# Substitutions in a minibinder against an Asgard flavodoxin-like protein

The target was a flavodoxin-like domain-containing protein from the Asgard group, possibly a single domain of it.

Target sequence: MKVAVVYESTRGRTKAMAEAIYESVISTGAECVIFDAREFPGIDDICALALGSSTRMKRTLPMVKRLLSELPALNGLPAAAFGSYGWSGEAPDEIADRLKDLGASLIEGKPIKAKDYPSDSILDECRALGTKLASRCQ

Starting 77-residue minibinder: GKSLRERLEELAEKLAELIEKAKKYDDEEEIMERFKDDLDSLNKDFEEIYKDVIKSKDKELIDFYFDLDSQFADIVP

The predicted pose of the binder on its target:
């Protein structure tokens, strides 16, 4: 089973966060897949999920919103939300709420958010998240 | 009342009008400030119709909704 990192990004900023999570999972020796939300095939072989979206106009981006509407009950699947923003950062909070409503086990107290491009400190938080997600795939 | 398709078509018309007005601007803060009332109204409309569209399980209407939502997200460059 694999950790999945799934994202929708407009200017590469949320993508940079997703890549930091992905690389951290891989560095532990765990299997990890990374997908744009449009291309994510589903959770059948997934043991932990990181789901991220940029925020635009106070909203989660459409393909992550669509993915959330299509997900089955998550039955305690370890999960976390993340994302960047330029104006306001509502999308990661919305994602976390929707994952919880689907029955996921949120492994972070709150989503990781980056104003504009993620700082080194924010990328370190993303790497720590990746290590946590990998530990839940045992 | 109005059918779900009619509601989506009205949403599409309203969105198209905003896209036309906004296309000459390239800054998120300026777009958010200039078109605040239009954006708030569209956000409310998208939120209100979302649950009905998902409940319908009509693939064509769901595709239509998310195509419009993608166009909305693209207003900000």
């Amino acid at each position: 089973m694999k950790v999945a990192v799934v994202y929708e990004s407009t200017r590469g900023r949320t993508k940079a966060m997703a890549e930091a999570i992905y690389e951290s999972v891989i560095s532990t020796g765990a299997e990890c897949v990374i997908f744009d939300a449009r291309e994510f095939p589903g959770i059948d072989d997934i043991c932990a999920l990181a789901l991220g979206s940029s925020t635009r106009m106070k909203r989660t981006l459409p393909m992550v919103k669509r993915l959330l509407s299509e997900l089955p009950a998550l039955n305690g699947l370890p999960a976390a939300a993340f994302g960047s923003y330029g104006w306001s950062g509502e999308a990661p909070d919305e994602i976390a709420d929707r994952l919880k409503d689907l029955g996921a086990s949120l492994i972070e107290g709150k989503p990781i958010k980056a104003k504009d491009y993620p700082s080194d400190s924010i990328l370190d938080e993303c790497r720590a998240l990746g290590t946590k997600l990998a530990s839940r795939c045992q | 009342g109005k059918s779900l398709r009619e509601r989506l078509e009205e949403l599409a018309e309203k969105l198209a009008e905003l896209i036309e007005k906004a296309k000459k601007y390239d800054d998120e803060e300026e777009i958010m400030e200039r078109f605040k009332d239009d954006l708030d109204s569209l956000n409310k409309d998208f939120e209100e119709i979302y649950k009905d569209v998902i409940k319908s399980k009509d693939k064509e209407l769901i595709d239509f909704y998310f195509d419009l939502d993608s166009q909305f997200a693209d207003i900000v460059p």

The site centered on target loop T55–L61 and the following helix, where basic R56, K58, R59, K65 and R66 accompanied nonpolar M57 and P62, with target W87 nearby. The binder engaged it through helices 2 and 3 and its tail. All structures and outcomes here were computed, not measured.

Below, residues belong to the binder unless marked as the target's. Each variant was made from, and compared with, the best design so far.

## 1. D63E/D69S

In the D63E/D69S variant, the binder's predicted hold was about unchanged, and the starting design stayed. On helix 3, E63 preserved the salt bridge to target R66, while S69 lost those to target R59 and K65. E47 picked up both partners, perhaps compensating.

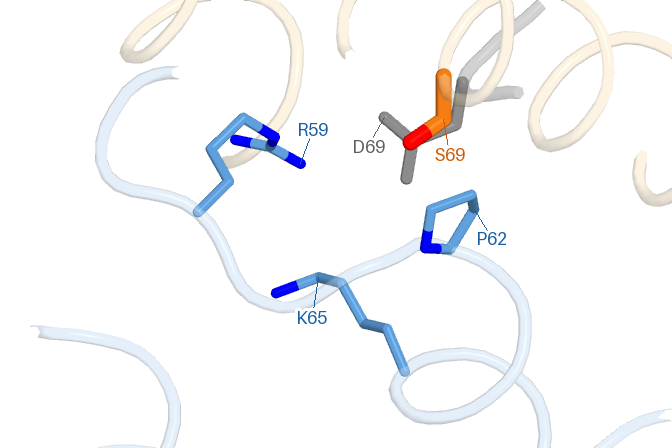
D69S with target R59, P62 and K65 (old side chain gray, new orange, target residues blue). These views use one predicted model apiece and draw its polar contacts as dashes; the text counts only contacts that most of the models share.

## 2. F46H/D63F

F46H/D63F made for a far worse predicted binder. H46 on helix 2 hydrogen-bonded to target R59, but N43 stopped doing so. Uncharged F63 gave up the salt bridge to target R66 and found no lasting partner. Either substitution could have been responsible.

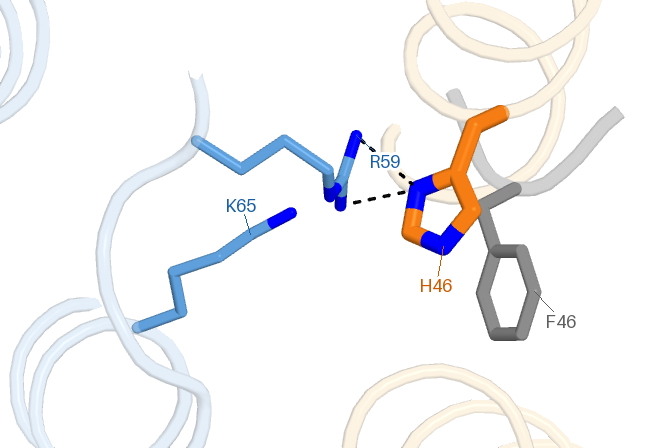
F46H with target R59 and K65.

## 3. N43D/A73L

N43D/A73L was predicted to weaken binding. On helix 2, D43 traded hydrogen bonds to target R59 and the target M57 backbone for a salt bridge to that arginine. On helix 3, L73 reached beyond target P62 to target R56, M57 and L61. Lost hydrogen bonding or crowding may have outweighed these additions.

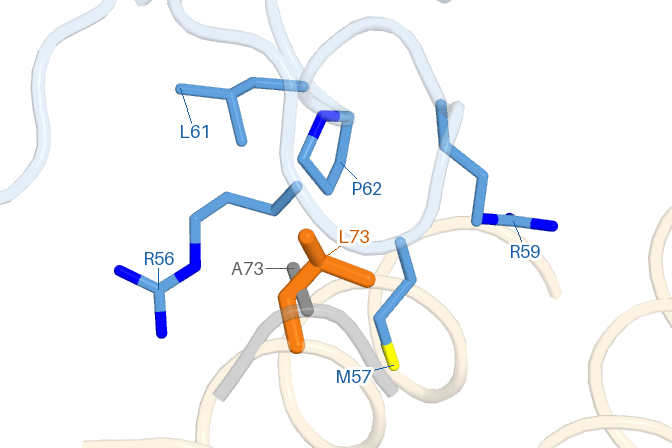
A73L with target R56, M57, R59, L61 and P62.

## 4. A73W

The A73W variant lost much predicted affinity. Where alanine had touched target P62, tryptophan lay against target R56, M57, R59 and L61. D69 lost its salt bridge to target K65, although E28 and E47 gained bridges. The large ring probably disturbed how the binder sat against the loop.

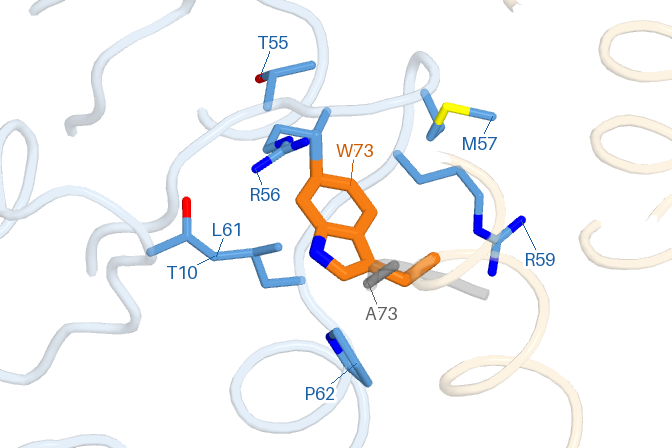
A73W with target T10, T55, R56, M57, R59, L61 and P62.

## 5. E28W/F66L

The E28W/F66L variant was expected to associate far less readily. E28 on helix 2 had only grazed the target, whereas F66 on helix 3 had rested on target P62, K65 and R66. The variant could not be placed reliably, so no new contacts could explain the loss.

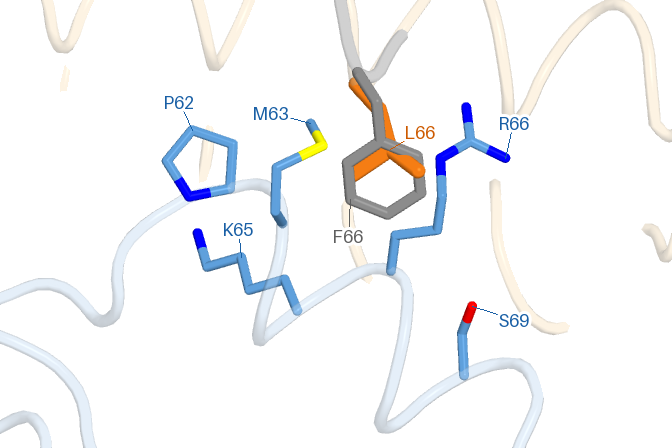
F66L with target P62, M63, K65, R66 and S69.

## 6. S70V/A73T

For predicted binding, S70V/A73T was beneficial, and both substitutions were carried forward. On helix 3, V70 packed against target P62, which serine had only brushed. T73 kept its contact with that proline and added target R56, while I75 met target M57. Compact branched side chains seemed to suit this surface, though neither was tested alone.

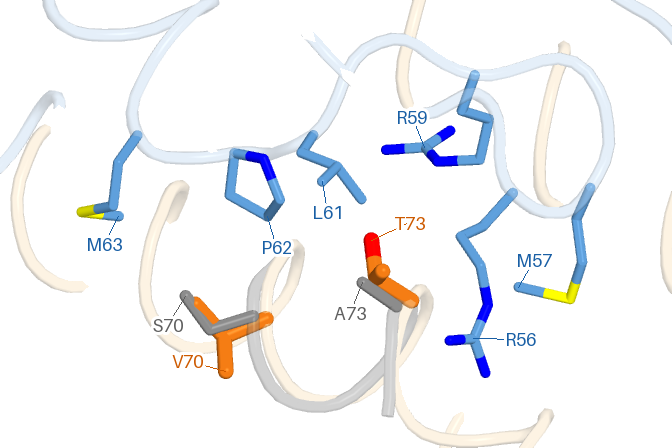
S70V/A73T with target R56, M57, R59, L61, P62 and M63.

## 7. F66L/F72R

With F66L/F72R, the modelled hold was far weaker, and no dependable placement emerged. F72 on helix 3 had covered target M57 and R59, so arginine there may have been repelled. F66L was common to both unplaceable variants, suggesting, without isolating, a need for its ring.

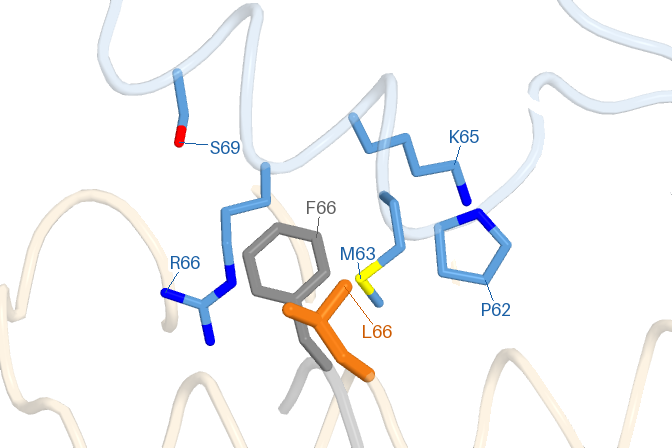
F66L with target P62, M63, K65, R66 and S69.

## 8. F46G/I54Q

F46G/I54Q gave a worse computed binder. On helix 2, G46 lost a marginal contact with target R59, and Q54 only skimmed target S69, where isoleucine had packed. Y50 also lost its hydrogen bond to target R98. Reduced packing or a helix loosened by glycine could have contributed.

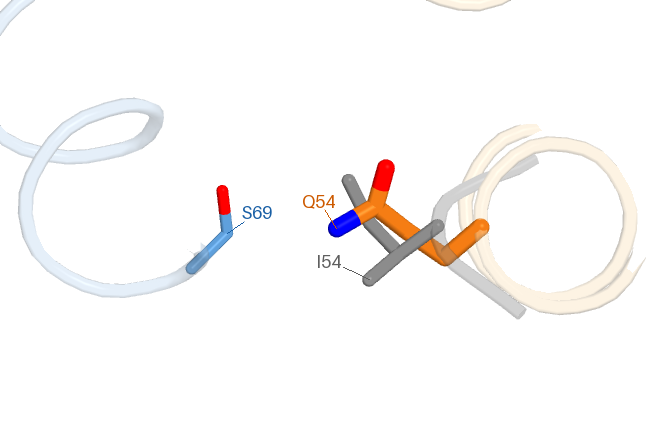
I54Q with target S69.

## 9. E28P/F66M

On this prediction, E28P/F66M made binding far weaker. Proline removed E28's hydrogen bond to the target M57 backbone and its contact with target W87, and nearby E29 and M32 lost packing, possibly through helix distortion. M66 retained target K65 and R66 but missed target P62.

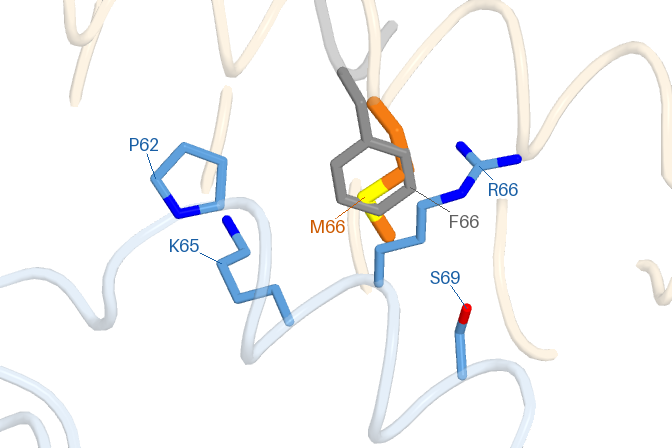
F66M with target P62, K65, R66 and S69.

## 10. E28R/F72V

The E28R/F72V variant dropped sharply in predicted affinity. R28 lost the glutamate's contacts and placed positive charge near target R11 and R56, a plausible source of repulsion. V72 still touched target M57 and R59, though its smaller surface may also have mattered.

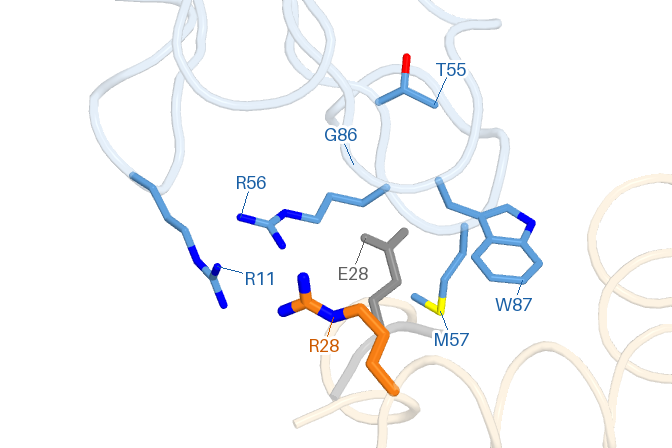
E28R with target R11, T55, R56, M57, G86 and W87.

## 11. Y50F/F72Y

The Y50F/F72Y variant was expected to associate more readily and became the best design so far. F50 on helix 2 stayed against target K65 without the hydrogen bond to target R98, and Y72 stayed against target M57 and R59. New packing of N43 on target R59 and Y65 on target K65 suggested a closer fit, which the substituted residues' own contacts did not explain.

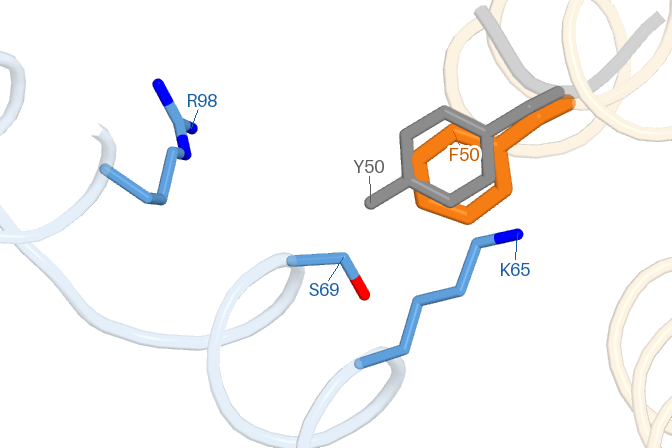
Y50F with target K65, S69 and R98.

## 12. N43D/D69H

N43D/D69H was detrimental to modelled binding. D43 again paired with target R59. H69 hydrogen-bonded to the target T60 backbone but surrendered the salt bridges to target R59 and K65. Their loss had been tolerated in variant 1, so histidine's bulk or N43D may have mattered more.

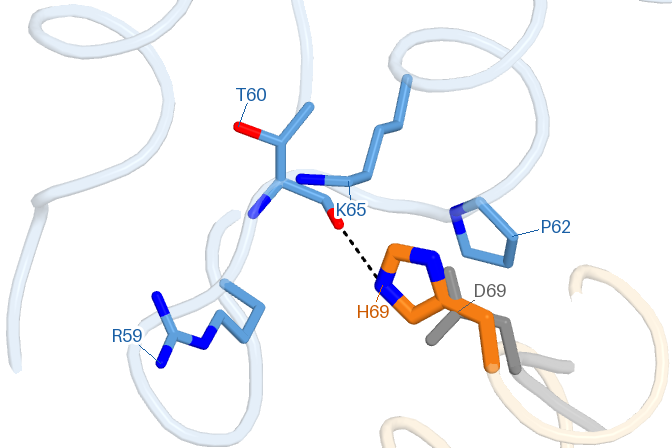
D69H with target R59, T60, P62 and K65.

## 13. E29N/T73W

In the E29N/T73W variant, the predicted hold was much weaker. N29 on helix 2 let go of target W87. W73 spread across the target loop but lost threonine's hydrogen bond to target R59, and F66 left target P62. As in variant 4, tryptophan appeared too large here.

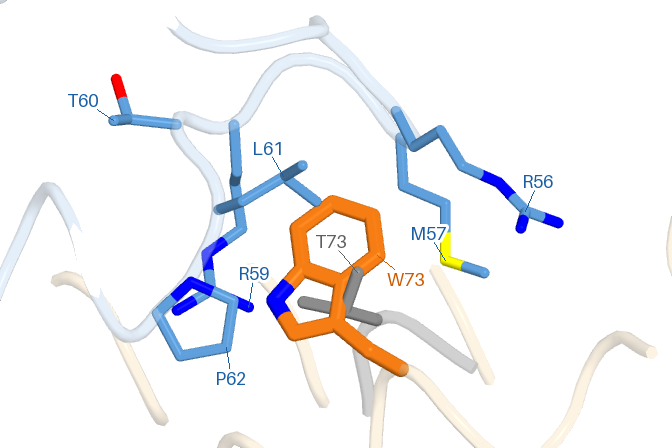
T73W with target R56, M57, R59, T60, L61 and P62.

## 14. F46Y/Y65F

F46Y/Y65F made for a worse predicted binder. Y46 packed more fully against target R59, but F65 on helix 3 lost both the hydrogen bond and the packing with target K65. D69's bridge to that lysine also disappeared. The Y65 hydroxyl may have helped position it.

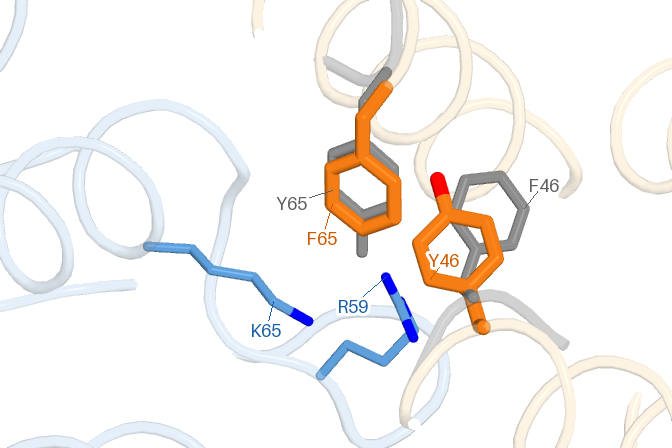
F46Y/Y65F with target R59 and K65.

## 15. E47G

E47G was predicted to make little difference and was not kept. It removed a salt bridge from helix 2 to target K65, perhaps a redundant one because Y65 and D69 also engaged that lysine.

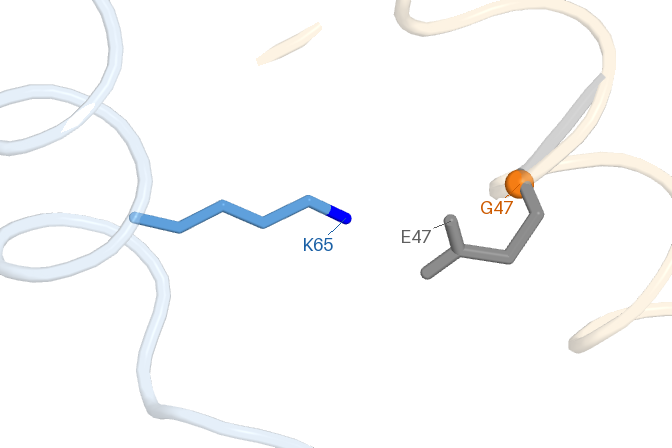
E47G with target K65.

## 16. L39F

The L39F variant lost computed affinity. On helix 2, phenylalanine pressed against target M57, which leucine had scarcely reached. However, M32, N43 and Y65 lost packing against target K58, R59 and K65, respectively, suggesting that the ring shifted the wider interface.

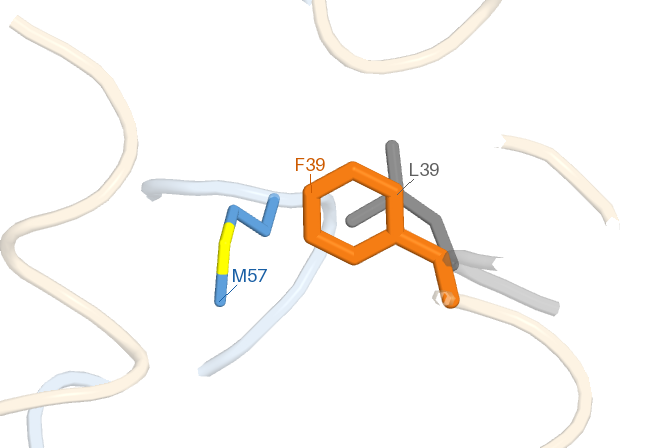
L39F with target M57.

## 17. K36I

The K36I variant was expected to associate more readily and was kept. This helix 2 lysine had no persistent target contact, and isoleucine only brushed target K58 and W87. Elsewhere, D40 gained a salt bridge to target K58, L39 packed against target M57, and E28 met target G86. Removing a positive charge may have let the basic loop settle closer.

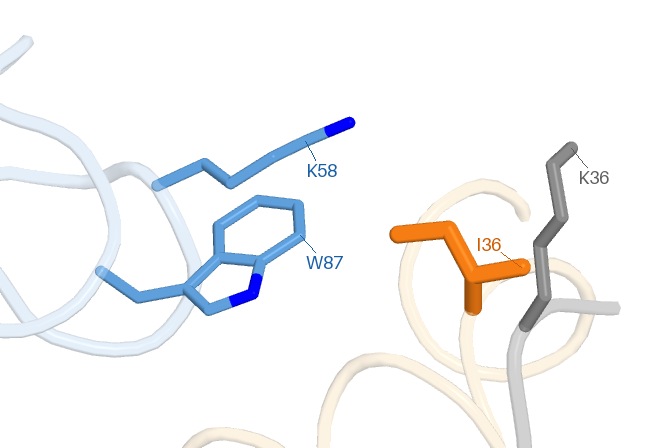
K36I with target K58 and W87.

## The final design and what the target wants

The best design overall carried K36I/Y50F/S70V/F72Y/A73T. It was predicted to bind far better than the start, with a confidently modelled interface.

Final sequence: GKSLRERLEELAEKLAELIEKAKKYDDEEEIMERFIDDLDSLNKDFEEIFKDVIKSKDKELIDFYFDLDVQYTDIVP

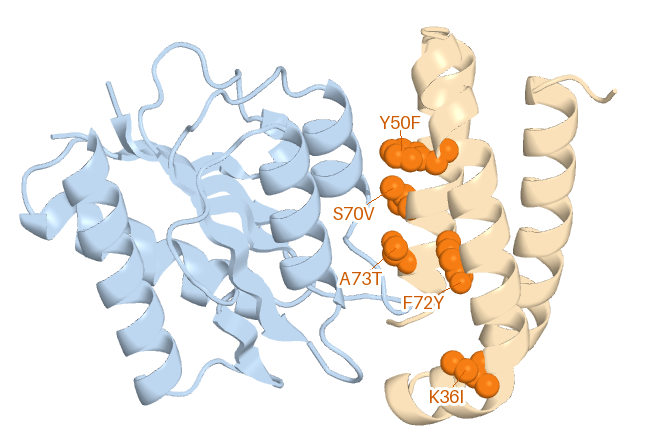
The final complex, with the target pale blue, the binder pale orange and the substituted side chains as orange spheres.

The predictions favored nonpolar packing bordered by acidic partners for the target's basic residues. M32, L39, Y72, I75 and V76 surrounded target M57, while F66, V70 and T73 covered target P62. D40 paired with target K58, D63 with target R66, and D69 with target R59 and K65. E28 and E29 lay against target W87, and the tail's backbone hydrogen-bonded to target R56.

The preferred side chains were aromatic at 50, 66 and 72, compact and branched at 70 and 73, and nonpolar at 36, with N43 and Y65 supplying hydrogen bonds. Most of these preferences came from paired substitutions and remained tentative. The predictions argued against large rings at 39 or 73 and, less directly, against arginine at 28 or 72, aspartate at 43 and replacing F66. Extra local contact was a poor guide when it came at the expense of the surrounding fit.